Substitutions in a nanobody against LSm8

The binder covers a surface of the U6 snRNA-associated Sm-like protein LSm8 that is made mostly of strands, where leucine and isoleucine side chains lie among charged and polar ones. The structures here are models, so every effect on binding is a prediction, not a measurement.

Target sequence: MSQLMSYVDRRVSVIMNDGRLVVGTLRGLDQMTNIIMQACQERIFSEDDGVEVVNLGLYLIRGDNIAVVGLIDEEADKELDLDALRGEPLTPLTH

Starting nanobody: QVQLQESGGGLVQAGGSLRLSCAAAGRTDGLGAMGWFRQAPGKEREFVGTMLLSSGSAYYADSVKGRFIISRDNAKNTVYLQMNSLKPEDTAVYYCAAVVMDPSSHRQTLYWGQGTQVTVSS

This is the structural model for those sequences.
């Protein structure tokens, strides 16, 4: 909660328990760690193709679906060649 | 399906106030957040503010902090944007947005209103 509040108005990446990766600008959160983000895009990795980007706009993520939140280094992110990146898709987390 | 209807736009003098409303209708049982955006002529649409409906917590763009207040009426599935100390640069079409989600799945849907014009004259 407290570290995440410092990310408000910053671009973050969120890895969700269902395996999705969403990048966007954090705009708000509550005590249950539900978060609202804007200018969101989902980034979908595959072994054979570049990263697919799906624009989501305003996007709500429930606190119980958050696995990891990290700040985006915007300079490094701008230098990524998403068309060249390859990776195995994330799988839903299990207990 | 959810429908959003904005109202309350109009012409106002600089320094004045205006209150916008956004009513959500339809299948609103997963309504999780509502927000306000605006688009001035010749500019990109910009974030104004948002409210997480589970807590009532509201967050604002720096350009409107201290002047705009988001509030809600849960009985009517309605959020409001109270705009005070209006400036000519606040002139824009104001859009309501709502996020409706299924708490037991990963699906959510973003809905937009048609917009309401706010014009602030000097």
């Amino acid at each position: 909660m407290s570290q995440l509040m410092s990310y408000v108005d910053r671009r973050v990446s969120v890895i969700m328990n269902d395996g999705r990766l969403v990048v966007g600008t954090l705009r708000g959160l509550d005590q249950m760690t539900n978060i609202i983000m804007q200018a969101c895009q989902e980034r979908i990795f595959s072994e054979d193709d570049g990263v697919e980007v799906v624009n989501l706009g305003l996007y709500l993520i429930r606190g119980d679906n958050i696995a990891v939140v990290g700040l985006i280094d915007e300079e490094a992110d701008k230098e990524l060649d998403l068309d060249a990146l390859r990776g195995e898709p994330l799988t839903p987390l299990t207990h | 399906q959810v429908q959003l209807q904005e109202s309350g736009g109009g012409l106002v003098q600089a320094g004045g106030s205006l209150r916008l409303s956004c009513a959500a209708a339809g299948r609103t049982d997963g309504l999780g957040a509502m927000g306000w955006f605006r688009q001035a002529p010749g500019k990109e649409r910009e974030f104004v503010g948002t409210m997480l409906l589970s807590s009532g917590s509201a967050y604002y763009a720096d350009s409107v902090k201290g002047r705009f207040i988001i509030s809600r009426d849960n009985a009517k599935n309605t959020v409001y944007l109270q705009m005070n100390s209006l400036k000519p640069e606040d002139t824009a079409v104001y859009y309501c947005a709502a996020v409706v989600m299924d708490p037991s799945s990963h699906r959510q849907t973003l809905y937009w209103g048609q917009g309401t014009q706010v014009t602030v004259s000097s």

Numbering runs sequentially along each chain, without an antibody scheme. All substitutions are in the binder, and each candidate is made from and compared with the baseline, the best design so far.

1. Does Pro103Asp make a better or a worse binder? Result: A better one, by prediction. In CDR3, the proline has no lasting contact with the target, while the aspartate just brushes target Arg62. Opposite charges or a freer backbone may help, but so faint a contact explains little. Asp103 joins the baseline.

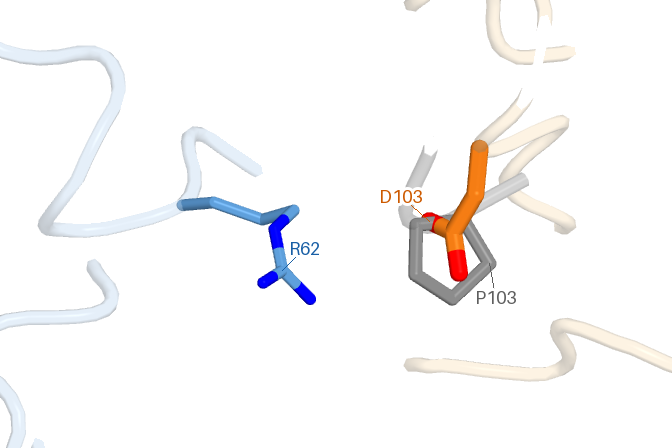
Pro103Asp beside target Arg62, with the old side chain gray, the new one orange and target residues blue. Here and below, any dashes link polar atoms that lie close in one sampled model; the description keeps to bonds found in a majority of the models.

2. What change in predicted affinity follows from Ala33Met/Asp103Trp? Result: It falls sharply. In the baseline, Ala33 in CDR1 grazes target Ile36 and Asp103 grazes target Arg62. With both enlarged, the model finds no convincing placement for the binder. Crowding is plausible, though neither substitution can be singled out. The baseline stays.

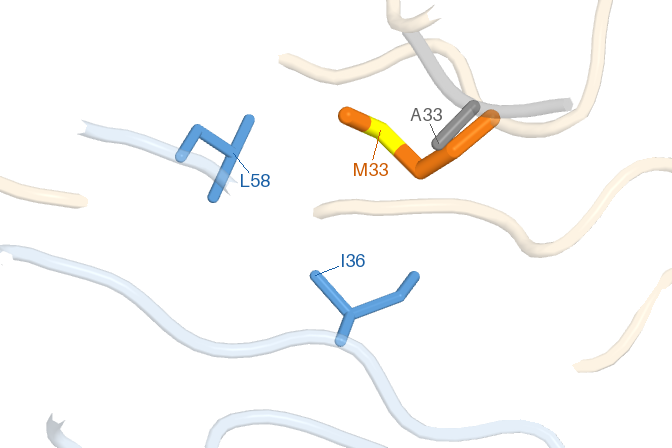
Ala33Met with target Ile36 and Leu58.

3. Would Gln108Asn hurt how the binder sticks? Result: No, it is predicted to help. The shorter CDR3 amide still lies against target Tyr59 and Leu60 and bonds to the Leu60 backbone, and it adds a backbone hydrogen bond with that tyrosine. Binder Arg107 gains a salt bridge to target Glu42, despite also meeting the like-charged target Arg20. Shortening may seat the loop more snugly. Asn108 is kept.

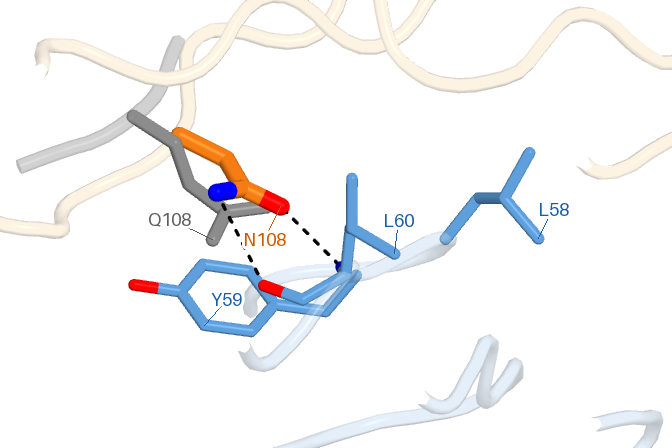
Gln108Asn with target Leu58, Tyr59 and Leu60.

4. How does Leu52Asn/Met101Gln alter recognition of the target? Result: Predicted recognition worsens greatly. Leu52 in CDR2 normally rests on target Leu29, Asp30 and Ile36, and Met101 in CDR3 on target Leu60 and Arg62. Replacing both with amides leaves no reliable modelled complex, perhaps because too much nonpolar contact goes at once. Neither is kept.

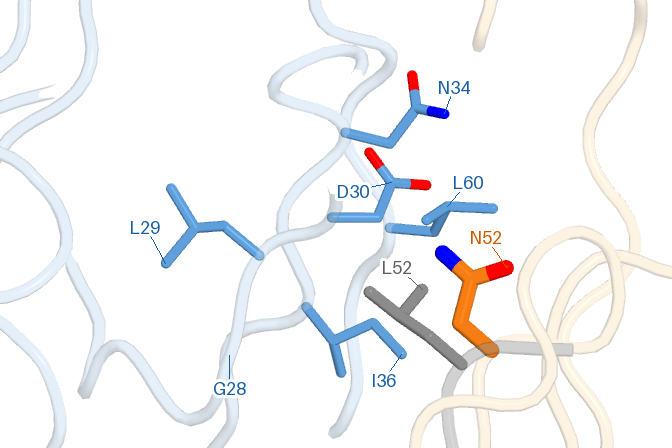
Leu52Asn with target Leu29, Asp30, Ile36 and nearby residues.

5. Is Leu110Gly better, worse or equivalent? Result: A much worse binder, as modelled. The CDR3 leucine covers target Leu58, which glycine cannot reach. Binder Asn108 loses its backbone bond with target Tyr59, and binder Lys65 its salt bridge to target Asp9, while CDR2 gains some contact. A side chain here probably helps hold the loop against the strand. Leu110 stays.

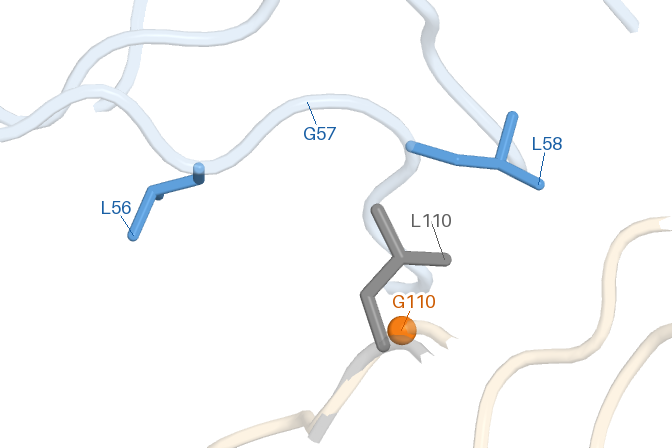
Leu110Gly with target Leu56, Gly57 and Leu58.

6. Does Thr50His/Leu110Tyr make the binder better or worse? Result: Far worse, by prediction. Thr50 in CDR2 sits against target Ile36, and Leu110 against target Leu58. With rings at both positions, the binder has no dependable docked position. One or both may fit poorly, and the pair is dropped.

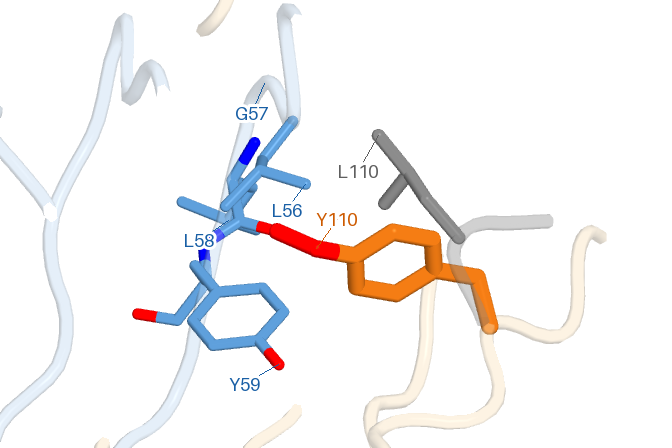
Leu110Tyr with target residues Leu56 through Tyr59.

7. What happens to predicted affinity with Thr50Tyr/Ser105Asp? Result: It drops steeply. Tyr50 keeps the threonine's contact with target Ile36 and reaches target Leu58. In CDR3, Ser105 only skims target Asp18 and Arg20, whereas Asp105 forms a backbone hydrogen bond with Arg20. However, binder His106 loses its own bond to Arg20, and binder Lys65 its salt bridge. Bulk at 50 or an acid near Asp18 could be responsible. The baseline stands.

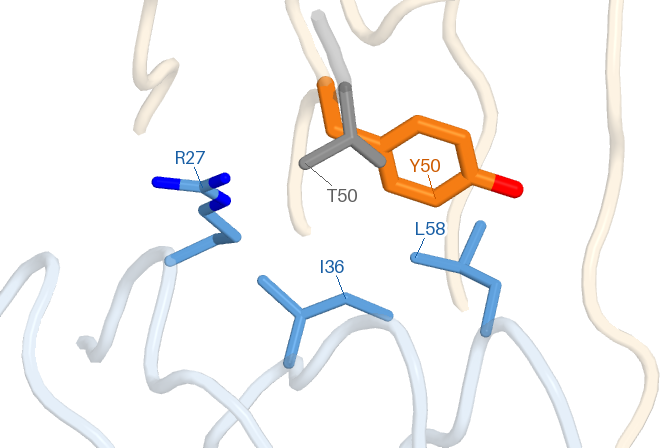
Thr50Tyr with target Arg27, Ile36 and Leu58.

8. Would Asn108Met hurt binding? Result: Yes, it is predicted to hurt badly. The asparagine hydrogen-bonds along target Tyr59 and Leu60, and with methionine no trustworthy complex emerges. Since both glutamine and asparagine bond to the Leu60 backbone, this site probably needs a polar group that methionine lacks. Asn108 remains.

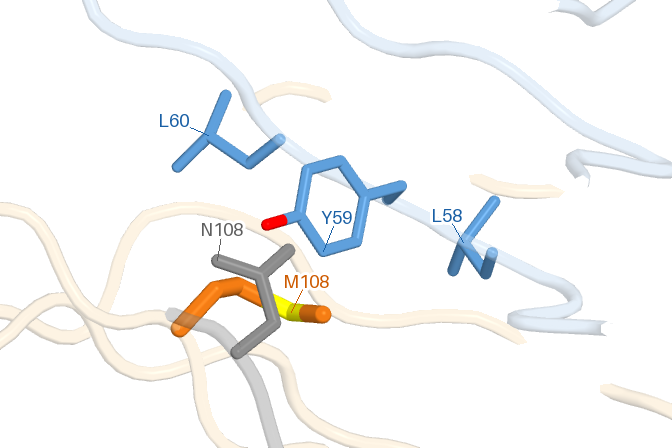
Asn108Met with target Leu58, Tyr59 and Leu60.

9. How does Met101Tyr/Leu110Glu affect recognition? Result: Predicted recognition improves. Tyr101 lies against target Leu60 and Arg62, as methionine did. Glu110 trades nonpolar contact with target Leu58 for a hydrogen bond to its backbone. In CDR2, Thr50 gains a bond to the target's Arg27 backbone and Ser55 one to target Asp30, although the Lys65 salt bridge and Asn108's backbone bond with target Tyr59 disappear. The new polar links may outweigh those losses, but credit belongs to the pair. Both enter the baseline.

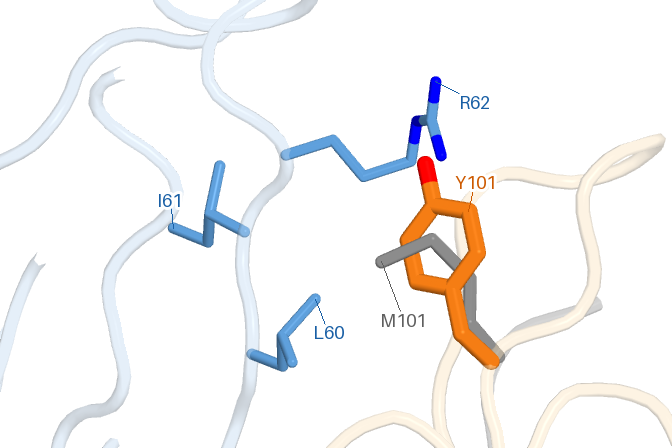
Met101Tyr with target Leu60, Ile61 and Arg62.

10. Is Leu52Phe better, worse or equivalent? Result: A worse binder, as modelled. The ring keeps the leucine's contacts with target Leu29, Asp30, Ile36 and Leu60 and spreads to Gly28, Asn34 and Ile35. Yet binder Ser55 loses both its contact and its hydrogen bond with Asp30. The added bulk may displace the CDR2 tip, so touching more need not help. Leu52 stays.

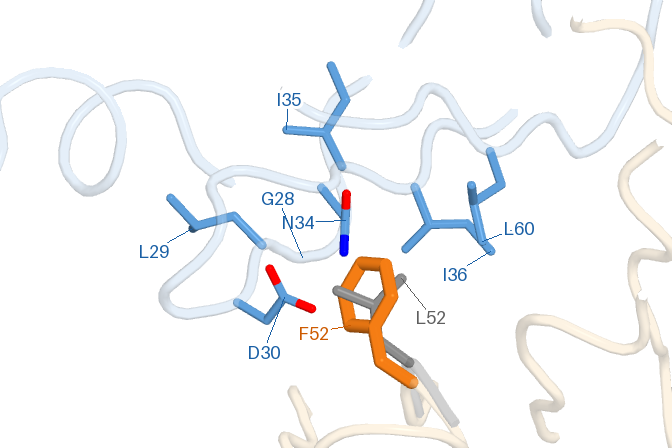
Leu52Phe with target Gly28 through Asp30, Asn34 through Ile36, and Leu60.

11. Does Ser57Ala/Asp103Tyr give a better or a worse binder? Result: Neither; the prediction stays comparable. Ala57 in CDR2 touches target Asp30 as the serine did, and Tyr103 gives up the faint contact with target Arg62. Unless the effects cancel, neither the hydroxyl at 57 nor the charge at 103 seems essential here. The baseline is unchanged.

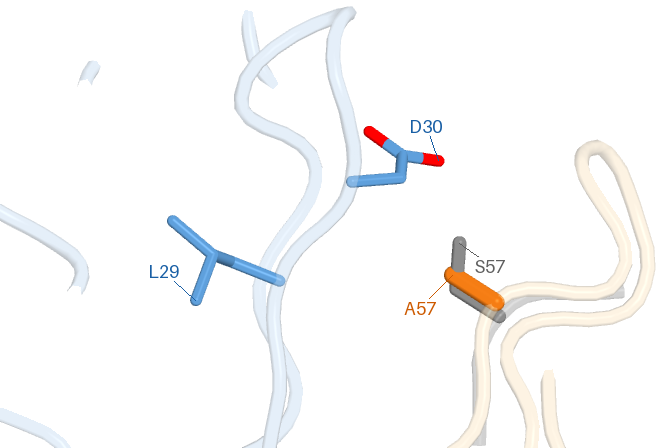
Ser57Ala with target Leu29 and Asp30.

12. What does Glu110Gln do to predicted affinity? Result: It holds about steady. Glutamine preserves the hydrogen bond to the target's Leu58 backbone and adds contact with target Gly57. This suggests that the bond matters more than the negative charge. Glu110 remains.

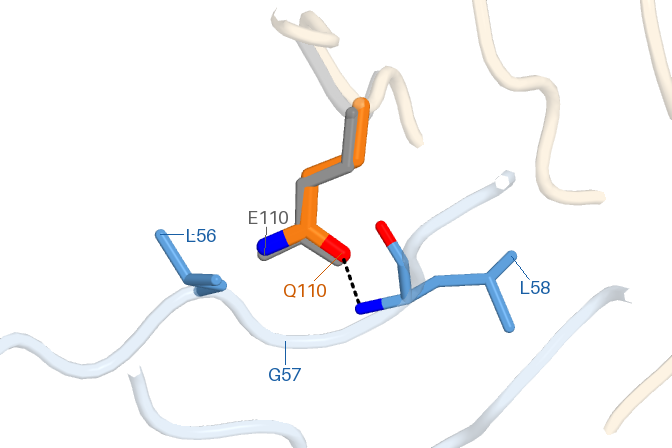
Glu110Gln with target Leu56, Gly57 and Leu58.

13. Would Val100Ser hurt how the binder sticks? Result: No, it is predicted to have no real effect. Neither residue engages the target consistently from this CDR3 position, which probably explains the tolerance. Binder Glu110 picks up contact with target Leu58, to no clear benefit. Val100 stays.

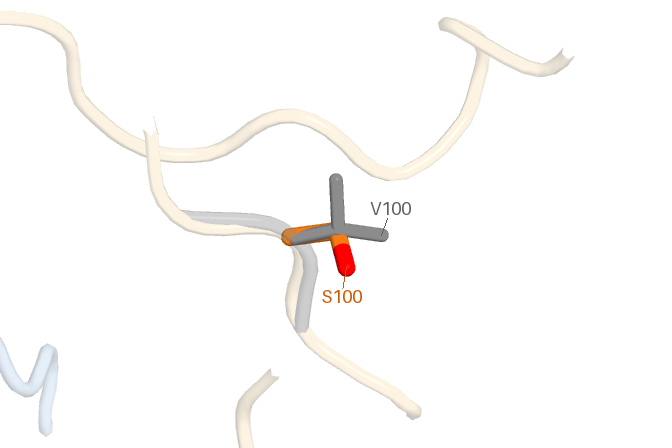
Val100Ser, with no target residue near enough to be drawn.

14. How does Ala33Trp alter recognition? Result: Predicted recognition worsens. Tryptophan extends the alanine's contact with target Ile36 to target Leu58. Meanwhile binder Thr50 loses its bond to the target's Arg27 backbone, and binder Leu52 shifts from target Asp30 and Leu60 toward Gly28 and Asn34. The large ring may be a poor fit between the binder's loops and the target. It is not kept.

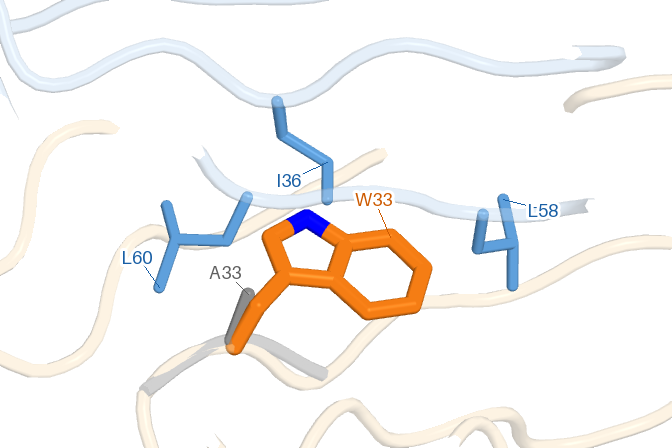
Ala33Trp with target Ile36, Leu58 and Leu60.

15. Is Leu52Phe/His106Gly better, worse or equivalent? Result: A worse binder, by prediction. Phe52 again spreads across the target while binder Ser55 loses hold of target Asp30. Gly106 in CDR3 retains the histidine's backbone bond with target Arg20 but not its contact with target Asn65, and binder Ser105 loses its backbone bond with Arg20. Phe52 alone is already unfavorable, so the glycine's share is unclear. The baseline stands.

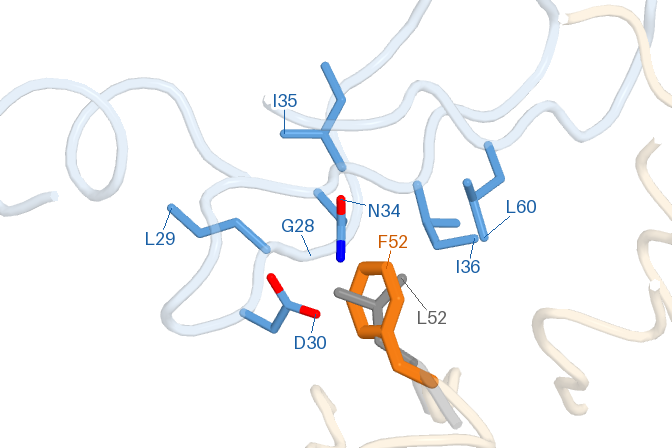
Leu52Phe with target Leu29, Asp30, Ile36 and nearby residues.

16. Does Gly32Tyr make the binder better or worse? Result: Worse, as modelled. The CDR1 glycine only grazes target Leu60, whereas tyrosine lies against it and hydrogen-bonds to target Asn34. In exchange, binder Leu52 leaves Leu60, and binder Ser55 and Ser105 lose their bonds with target Asp30 and Arg20, respectively. The ring seems to disturb more than it adds. Gly32 stays.

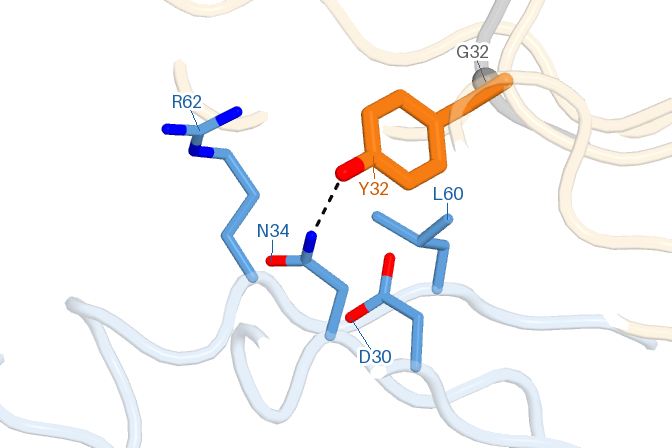
Gly32Tyr with target Asp30, Asn34, Leu60 and Arg62.

17. What change in predicted affinity follows from Ala33Ser/Asn108Ser? Result: It rises. Ser108 keeps the asparagine's contacts and its bond to the target's Leu60 backbone, and restores the backbone bond with target Tyr59. Ser33 sits more lightly on target Ile36 than alanine and brushes Leu60. Binder Val99 now reaches Ile36, while binder Thr50 lets go of Ile36 and target Arg27. A small polar residue at 108 may let CDR3 settle closer, though the substitutions cannot be separated. Both are kept.

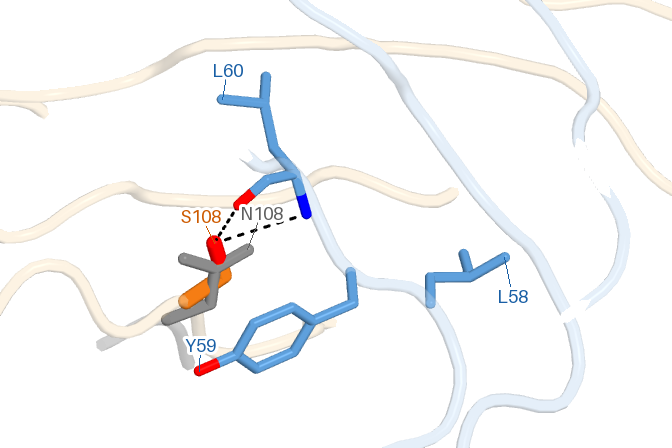
Asn108Ser with target Leu58, Tyr59 and Leu60.

Candidate 17 is the best design overall. It differs from the start by Ala33Ser/Met101Tyr/Pro103Asp/Gln108Ser/Leu110Glu and is predicted to bind far better, with a confidently modelled interface.

Final nanobody: QVQLQESGGGLVQAGGSLRLSCAAAGRTDGLGSMGWFRQAPGKEREFVGTMLLSSGSAYYADSVKGRFIISRDNAKNTVYLQMNSLKPEDTAVYYCAAVVYDDSSHRSTEYWGQGTQVTVSS

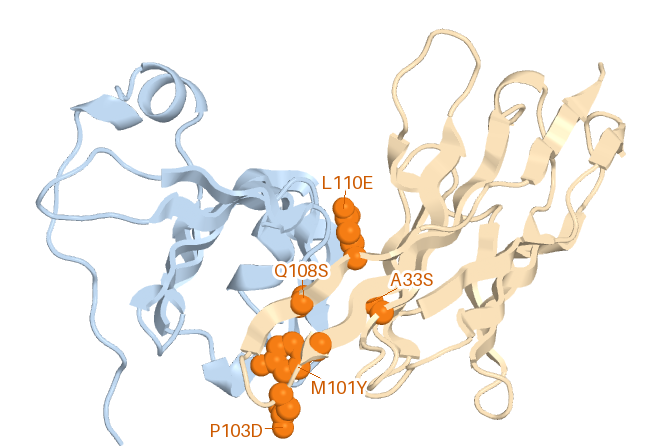
The whole final complex, with the target pale blue, the binder pale orange and side chains that differ from the start as orange spheres.

The predictions favor a binder that hydrogen-bonds along the target's backbone from Leu58 to Leu60 while covering the nonpolar side chains of Leu58, Leu60 and Ile36. In CDR3, that means a short polar residue at 108, Ser or Asn, and Glu or Gln at 110, the latter two tested alongside Tyr101. Binder Val99 supplies nonpolar cover, and Tyr101 lies on target Leu60 and Arg62 and bonds to target Asn65. Binder residues 105 to 107 hold target Arg20 and Glu42.

In CDR2, the models favor leucine at 52, with Ser54 and Ser55 beside target Asp30 and the binder's Tyr59 bonded to the target's Leu29 backbone. Binder positions 32 and 33 do best small, while 100, and apparently 57 and 103, allow some variation. The predictions argue against methionine at 108, glycine at 110 and aromatic rings at 32, 33 or 52. Rings at 50 are also suspect, though they appear only in paired substitutions.